Biochemist: The target is a DUF3247 family protein: MPKYAPHVYTEQAQIATLEHWVKLLDGQERVRIELDDGSMIAGTVAVRPTIQTYRDEQEREGSNGQLRIDHLDASQEPQWIWMDRIVAVHPMPLGAPQVMP

The starting binder is an antibody Fv: VH: QVQLVQSGAEVKKPGASVKVSCKASGYTFTNFKIHWVRQAPGQGLEWMGYINPFFGRTSYHQNFKDRVTMTRDTSISTAYMELSRLRSDDTAVYYCARPEPTELGGIQLAIWGQGTTVTVSS VL: DIVMSQSPSSLSASVGDRVTITCKSSQSLLNSDIKLSYLAWYQQKPGKSPKLLIYWASNRASGVPDRFSGSGSGTDFTLTISSLQPEDFATYYCQQWYNGITFGQGTKLEIK

Predicted complex (target, then binder):
């Protein structure tokens, strides 16, 4: 049964960037993530994200991934993010951001 | 020198479409979002939306969602904003803008194009 | 939309004056993870593109004179010009990006 995503990607550079995010987010460390709408999430990654095959609403096949973030502010519910929204991953404590390649 | 250079002024009739270009230079085009902001004569600034040029993802303000299309051509480092079904109150200066990289991040719009005047009149 | 209300809408001042412009948001702009507020200030002169002055409420953008300062958090924000210069006569806008982007209606600063 196919999985559905709002967007899917087939270009090798796009997929490589998604996989690069997986690598940076692995290890369950505290991170600050900048999204392309300008929002910021700081939290922990309890579950390593994976890049998988999805179909979009036009039934086109391609890659994307979902990331779960558990906020540093524990009063907030965990947040699920499509990984094509990520523009930077910042280590904590703050350091040089990792931006799109 | 980081720069956004926009296409020239346009005069359109109601019901037509306009497509404004924004050519980037002096940086890696796909590393930064391009935002579009307009300003009607004597009025304030109105955000229309953005495009992520790497993934091609867009987000539009609800007021424009059914009439605006933002695209890009990465081979020539150019973003486009197309507004359809124009009406007289779409008369405005249209700006493209890009955030500045900082350790703190954010979408504070530090780099602006020069603006493109679009006049919609019968 | 998050509404951004600026006060005053216009003001007249003399060179050398201390000027204060306020901006209120209809909801908190505070990011509780990082303790920063999603607020920027811009200057715009007639016929020109906006110029970024302040981001994250209090950080001065590159090349902006230190007479410009921003303060506030949550819903209430202030732009201060400590000693007004002739080139500072312009319209000033606040902007939020907590959810979407909205600008304040502007504050026109005129020479007295």
């Amino acid at each position: 049964m196919p999985k559905y995503a709002p967007h899917v990607y087939t270009e090798q550079a796009q997929i490589a960037t998604l996989e690069h995010w997986v690598k940076l987010l692995d290890g369950q460390e505290r991170v600050r993530i900048e999204l392309d709408d300008g929002s910021m999430i700081a939290g922990t990654v309890a579950v390593r994200p994976t890049i998988q095959t999805y179909r979009d609403e036009q039934e086109r096949e391609g890659s994307n991934g979902q990331l779960r973030i558990d906020h540093l502010d524990a009063s907030q519910e965990p947040q699920w993010i499509w990984m094509d929204r990520i523009v930077a991953v910042h280590p904590m404590p703050l350091g040089a951001p990792q931006v799109m390649p | 020198q980081v720069q956004l250079v926009q296409s020239g002024a346009e005069v359109k009739k109601p019901g037509a479409s306009v497509k404004v270009s924004c050519k980037a230079s002096g940086y890696t085009f796909t590393n930064f979002k391009i935002h579009w902001v307009r300003q009607a004569p004597g009025q304030g600034l109105e955000w229309m939306g953005y495009i992520n040029p790497f993934f091609g993802r867009t987000s539009y303000h609800q007021n424009f969602k059914d009439r605006v299309t933002m695209t890009r051509d990465t081979s020539i480092s150019t973003a486009y904003m197309e507004l359809s079904r124009l009406r007289s109150d779409d008369t405005a200066v249209y700006y493209c803008a890009r955030p500045e990289p900082t350790e703190l991040g954010g979408i504070q719009l530090a780099i602006w194009g020069q603006g493109t005047t679009v006049t919609v009149s019968s | 939309d998050i509404v951004m209300s600026q006060s005053p809408s216009s003001l007249s001042a003399s060179v050398g004056d201390r000027v204060t412009i306020t901006c209120k948001s209809s909801q908190s702009l505070l990011n509780s993870d990082i303790k920063l507020s999603y607020l920027a200030w811009y200057q715009q002169k007639p016929g020109k593109s906006p110029k970024l002055l302040i981001y994250w409420a209090s950080n001065r953008a590159s090349g902006v004179p230190d007479r410009f300062s921003g303060s506030g958090s949550g819903t209430d924000f202030t732009l201060t010009i400590s000693s007004l210069q002739p080139e500072d006569f312009a319209t000033y806008y606040c902007q939020q990006w907590y959810n979407g982007i909205t600008f304040g209606q502007g504050t026109k600063l005129e020479i007295k």

Where do they meet?

Structural biologist: Structures and binding effects here are computed predictions, not measurements. Numbering is sequential along each chain; H: and L: mark the antibody's heavy and light chains, and target residues have no prefix. The heavy chain covers the acidic Asp36–Asp37 loop and a neighboring patch around Tyr9, Gln14, Leu18 and Asp84. The light chain follows the strand from Gly38 to Ala42 and reaches the loop around Asp73.

Biochemist: What does L:Trp97→Tyr do?

Structural biologist: It scores far below the start. In CDR-L3, tryptophan rests against Gly38 and hydrogen-bonds to its backbone. The tyrosine candidate has no reliable placement, so I can only infer that its smaller ring and differently positioned donor cannot do both jobs.

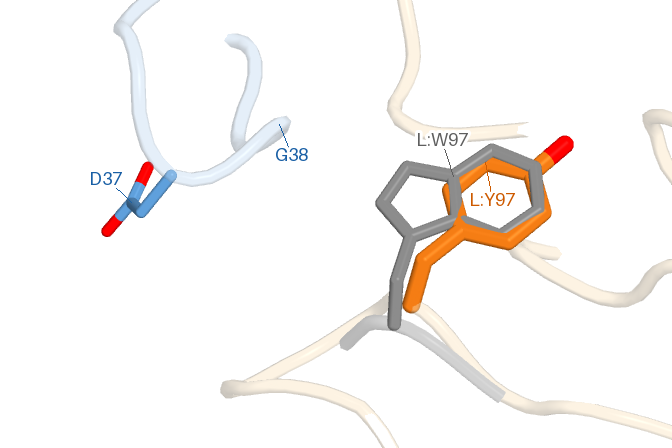
L:Trp97→Tyr is overlaid on the starting pose near Asp37 and Gly38, with the old side chain gray, the new one orange and target residues blue. These views use one predicted model apiece and draw its polar contacts as dashes; the text goes by what most predictions agree on, which may be fewer bonds.

Biochemist: And L:Ser32→Asp?

Structural biologist: Predicted affinity is lower. This CDR-L1 serine hydrogen-bonds to Asp73 and Gln76, whereas aspartate holds no steady contact. Its neighbor L:Asp33 also loses its hold on Ala42 and its packing against His71. Repulsion from Asp73 probably unsettles the loop.

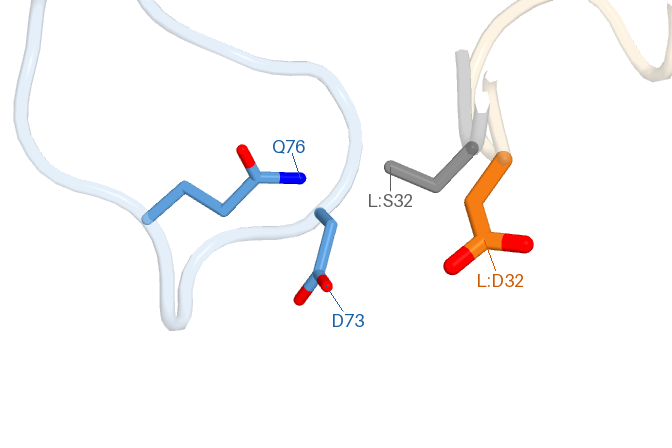
L:Ser32→Asp is shown with Asp73 and Gln76.

Biochemist: How does H:Asn52→Ser fare?

Structural biologist: It is expected to hurt badly. The asparagine, in CDR-H2, hydrogen-bonds to Asp36. Serine may be too short to reach that carboxylate, though its bound arrangement is uncertain.

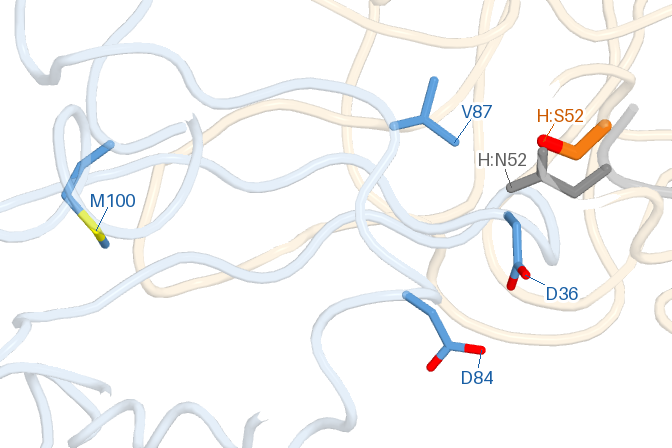
H:Asn52→Ser appears with Asp36, Asp84, Val87 and Met100.

Biochemist: What about H:Ile107→Ala?

Structural biologist: This candidate scores above the start and becomes the working design. The CDR-H3 isoleucine lies against Gly38; alanine only grazes Asp37 and Gly38, and the backbone hydrogen bond from H:Leu104 to Arg32 disappears. Those losses don't explain the gain, though less bulk might let the loop settle more comfortably.

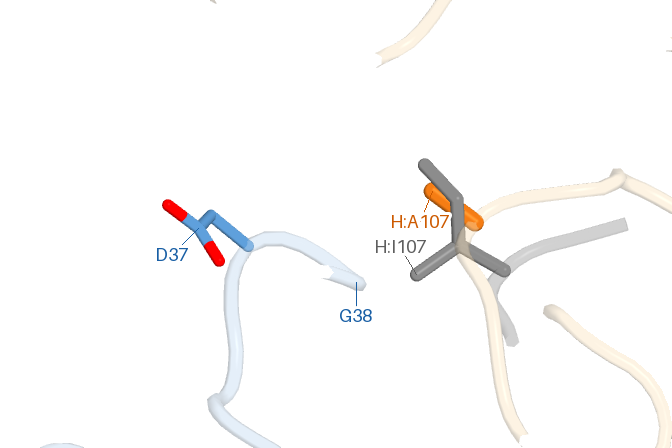
H:Ile107→Ala is drawn beside Asp37 and Gly38.

Biochemist: What happens with H:Gly106→Lys and L:Ile34→Leu together?

Structural biologist: Predicted affinity is higher, and both swaps carry forward. In CDR-H3, glycine only brushes Glu34 and Gly38, while lysine forms a salt bridge with Glu34. In CDR-L1, leucine keeps isoleucine's contacts with Arg32 and Met40 and adds Ala42 and Val99. Elsewhere, H:Gln108 gains packing against Gly38, and L:Trp56 against Met40. Charge pairing and nonpolar fit could both contribute, but this candidate cannot separate them.

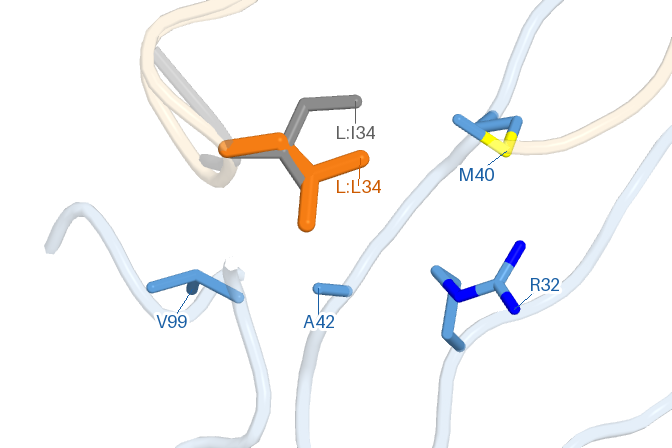
L:Ile34→Leu is shown among Arg32, Met40, Ala42 and Val99.

Biochemist: And L:Leu34→Ile, with that lysine in place?

Structural biologist: The swap is computed to be unfavorable, so leucine stays. Isoleucine keeps Met40 but loses Arg32, Ala42 and Val99. This isolates a benefit from leucine. The side chains are equal in size, so branching farther from the backbone seems to suit this surface.

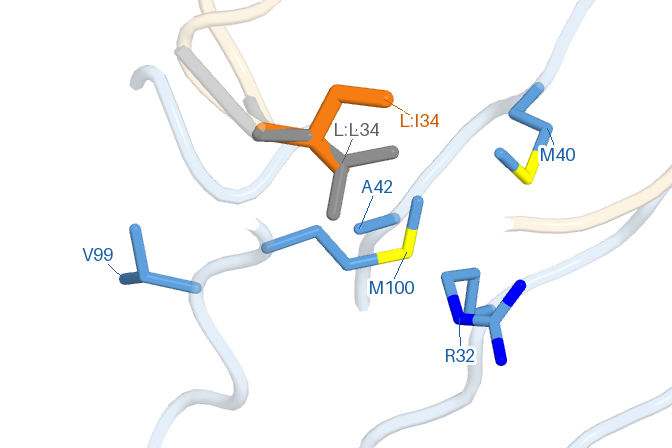
L:Leu34→Ile appears with Arg32, Met40, Ala42, Val99 and Met100.

Biochemist: How about H:Leu104→Val with H:Gly105→Tyr?

Structural biologist: The pair scores far below the working design. In CDR-H3, leucine leans on Met100, and glycine skims Arg32, Glu34 and Met40. No dependable complex emerges after the swaps. Valine may fall short of Met100, or tyrosine may crowd the strands; either or both could be responsible.

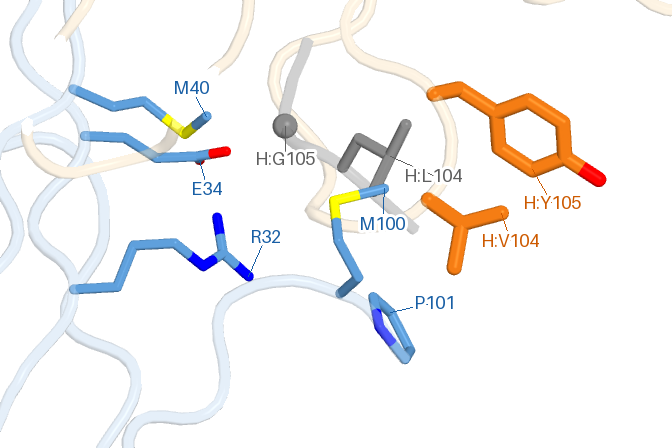
H:Leu104→Val and H:Gly105→Tyr are overlaid on the earlier pose near Arg32, Glu34, Met40 and Met100.

Biochemist: What does H:Phe55→Arg do?

Structural biologist: Predicted affinity is much lower. The CDR-H2 ring nestles against Tyr9, Gln14, Thr17, Leu18 and Asp84. Arginine could in principle pair with Asp84, but its position is unresolved. The patch likely prefers a broad nonpolar face to a flexible, charged chain.

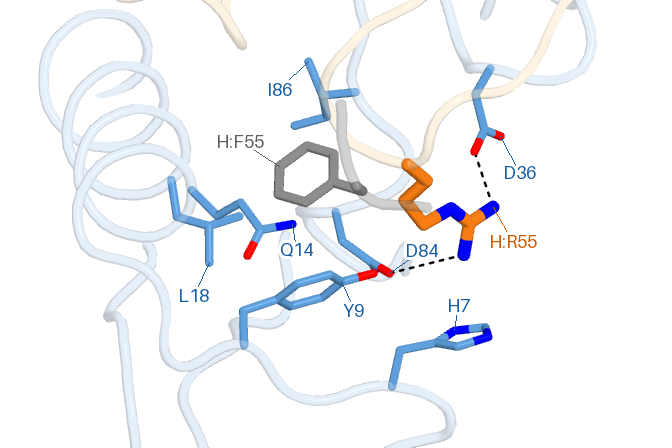
H:Phe55→Arg is drawn with Tyr9, Gln14, Leu18 and Asp84.

Biochemist: And L:Asp33→Arg?

Structural biologist: That is computed to be strongly unfavorable. This CDR-L1 aspartate hydrogen-bonds to His71 and the backbone of Ala42, Leu72 and Asp73. A compact carboxylate is well suited to accepting bonds from backbone amides. Arginine, a long donor, presumably cannot substitute, although there is no trustworthy geometry for it.

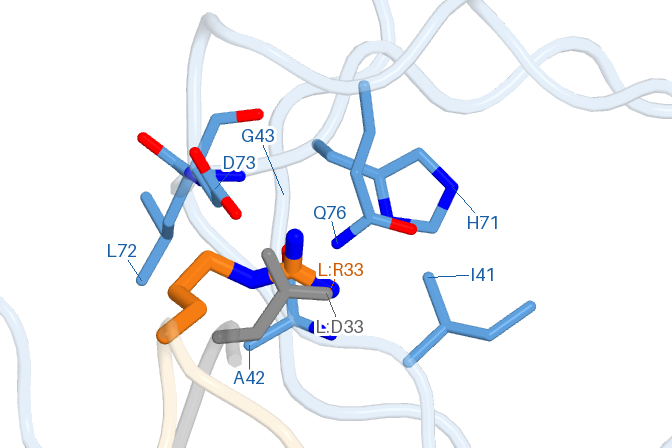
L:Asp33→Arg is overlaid on the earlier pose beside Ala42, His71, Leu72 and Asp73.

Biochemist: What about H:Arg57→Glu?

Structural biologist: It is expected to hurt greatly. The CDR-H2 arginine forms salt bridges with Asp36 and Asp84, despite the like charge of Arg85 nearby. Glutamate's contacts are uncertain, but it would plausibly turn attraction to those aspartates into repulsion.

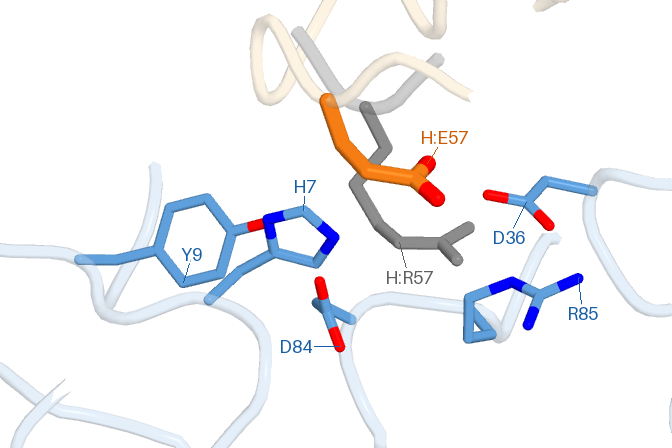
H:Arg57→Glu is shown near Asp36, Asp84 and Arg85.

Biochemist: How does H:Asn52→Ser fare in the current working design?

Structural biologist: It scores far below here too, without a convincing bound arrangement. Asparagine still bonds to Asp36 in the working design, and the swaps retained elsewhere apparently don't make it dispensable.

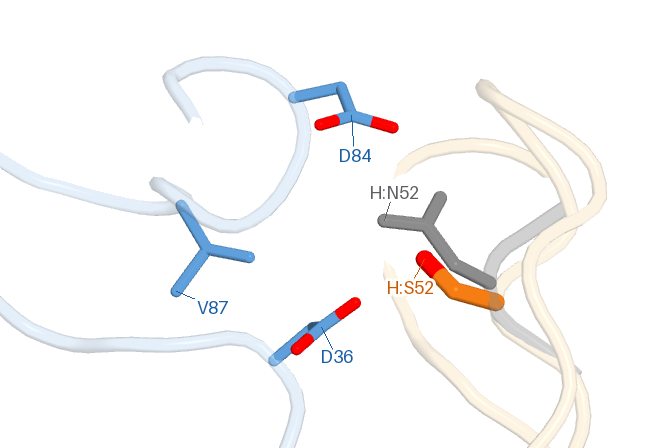
H:Asn52→Ser is drawn with Asp36, Asp84 and Val87.

Biochemist: And H:Phe55→Val combined with H:Arg57→Lys?

Structural biologist: Predicted affinity is far lower, and the binding mode is unclear. Valine stays nonpolar and lysine stays positive, which suggests that shape matters too. Valine may underfill the patch by Tyr9 and Leu18, while lysine may not span Asp36 and Asp84 as arginine does. Neither can be blamed alone.

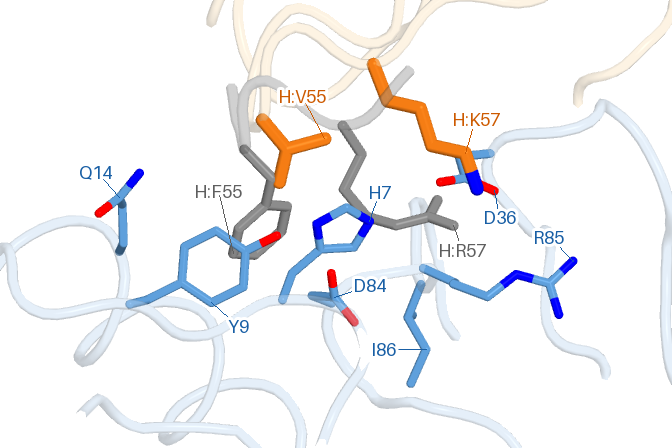
H:Phe55→Val and H:Arg57→Lys appear with Tyr9, Gln14, Asp36, Asp84 and Arg85.

Biochemist: What does H:Phe55→Ser do?

Structural biologist: It is computed to be highly unfavorable. The candidate cannot be placed with confidence, but a small polar group would probably leave bare much of the surface that phenylalanine covers. As with arginine, losing the ring is the likely problem.

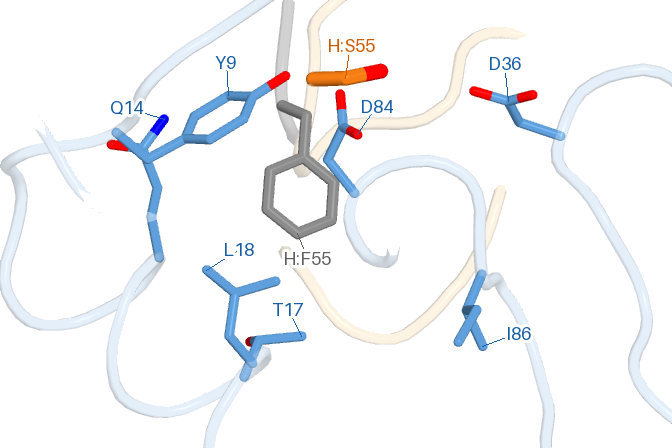
H:Phe55→Ser is shown among Tyr9, Gln14, Thr17, Leu18 and Asp84.

Biochemist: How about H:Asn52→Asp?

Structural biologist: That scores far below the working design, with no well-defined complex. Aspartate matches asparagine's size but lacks its donor and would bring negative charge beside Asp36. Taken with serine, this suggests a need for a donor of the appropriate reach.

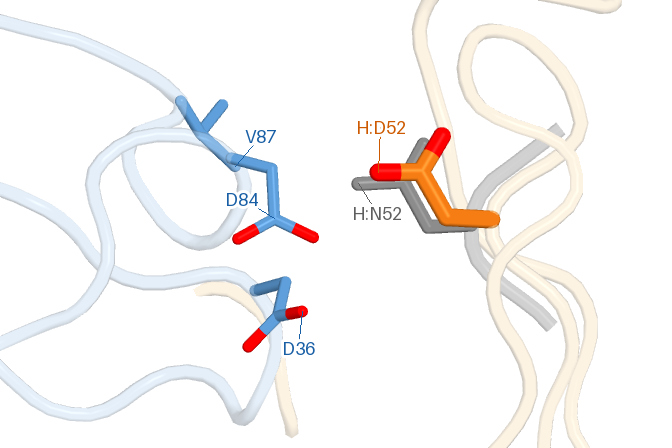
H:Asn52→Asp appears beside Asp36, Asp84 and Val87.

Biochemist: And H:Leu104→Asp?

Structural biologist: The swap is expected to hurt severely. Leucine offers Met100 a nonpolar partner, whereas a carboxylate would shed water there for little return. That remains an inference, since the new contacts are undetermined.

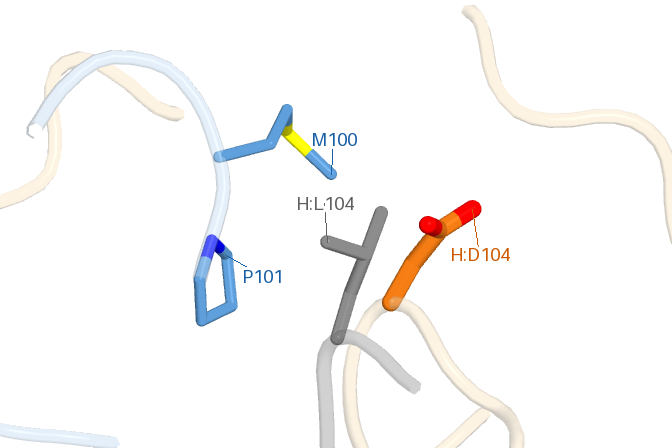
H:Leu104→Asp is drawn near Met100 and Pro101.

Biochemist: What about H:Lys33→Val?

Structural biologist: Predicted affinity is much higher, and valine joins the working design. The CDR-H1 lysine lies against Asp36 and hydrogen-bonds to its backbone. Valine keeps only the packing, and H:Phe55 loses contact with Thr17, so the contacts don't account for the gain. Lysine makes no salt bridge here, and a compact side chain may simply cost less to bury.

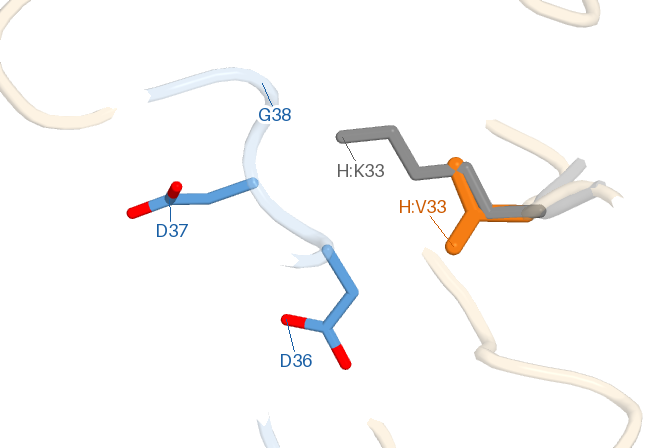
H:Lys33→Val is shown with Asp36, Asp37 and Gly38.

Biochemist: Which design ranks best overall?

Structural biologist: The one carrying H:Lys33→Val, H:Gly106→Lys, H:Ile107→Ala and L:Ile34→Leu. It scores far above the start, and its interface is confidently predicted.

Its sequence is: VH: QVQLVQSGAEVKKPGASVKVSCKASGYTFTNFVIHWVRQAPGQGLEWMGYINPFFGRTSYHQNFKDRVTMTRDTSISTAYMELSRLRSDDTAVYYCARPEPTELGKAQLAIWGQGTTVTVSS VL: DIVMSQSPSSLSASVGDRVTITCKSSQSLLNSDLKLSYLAWYQQKPGKSPKLLIYWASNRASGVPDRFSGSGSGTDFTLTISSLQPEDFATYYCQQWYNGITFGQGTKLEIK

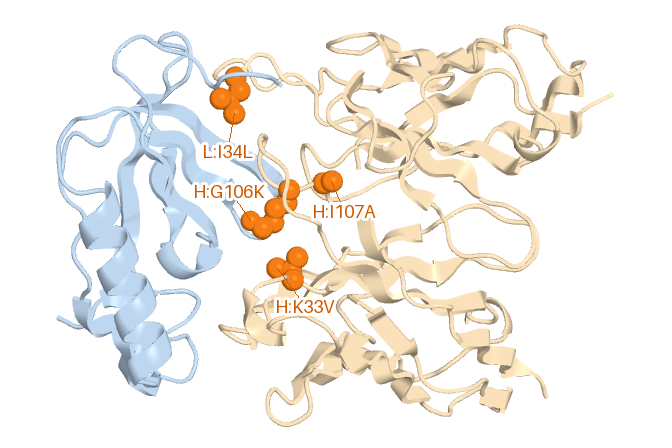
The whole final complex shows the target in pale blue and the binder in pale orange, with side chains that differ from the start as orange spheres.

Biochemist: So what does this target want from a binder?

Structural biologist: The predictions favor surrounding Asp36 with hydrogen-bond donors at H:Tyr50 and H:Asn52, positive charge at H:Arg57 and compact packing at H:Val33. The rings of H:Phe54 and H:Phe55 cover the helix around Gln14. In CDR-H3, they favor nonpolar H:Leu104 and small H:Ala107; H:Lys106 pairs with Glu34, though its separate benefit is unestablished. On the light chain, they favor L:Ser32 and L:Asp33 for hydrogen bonds around Asp73, L:Leu34 against Met40 and Ala42, and L:Trp97 over Gly38.

They disfavor acidic side chains at H:52, H:57, H:104 and L:32, arginine at L:33, a shorter donor at H:52, and giving up the phenylalanine at H:55 or the tryptophan at L:97.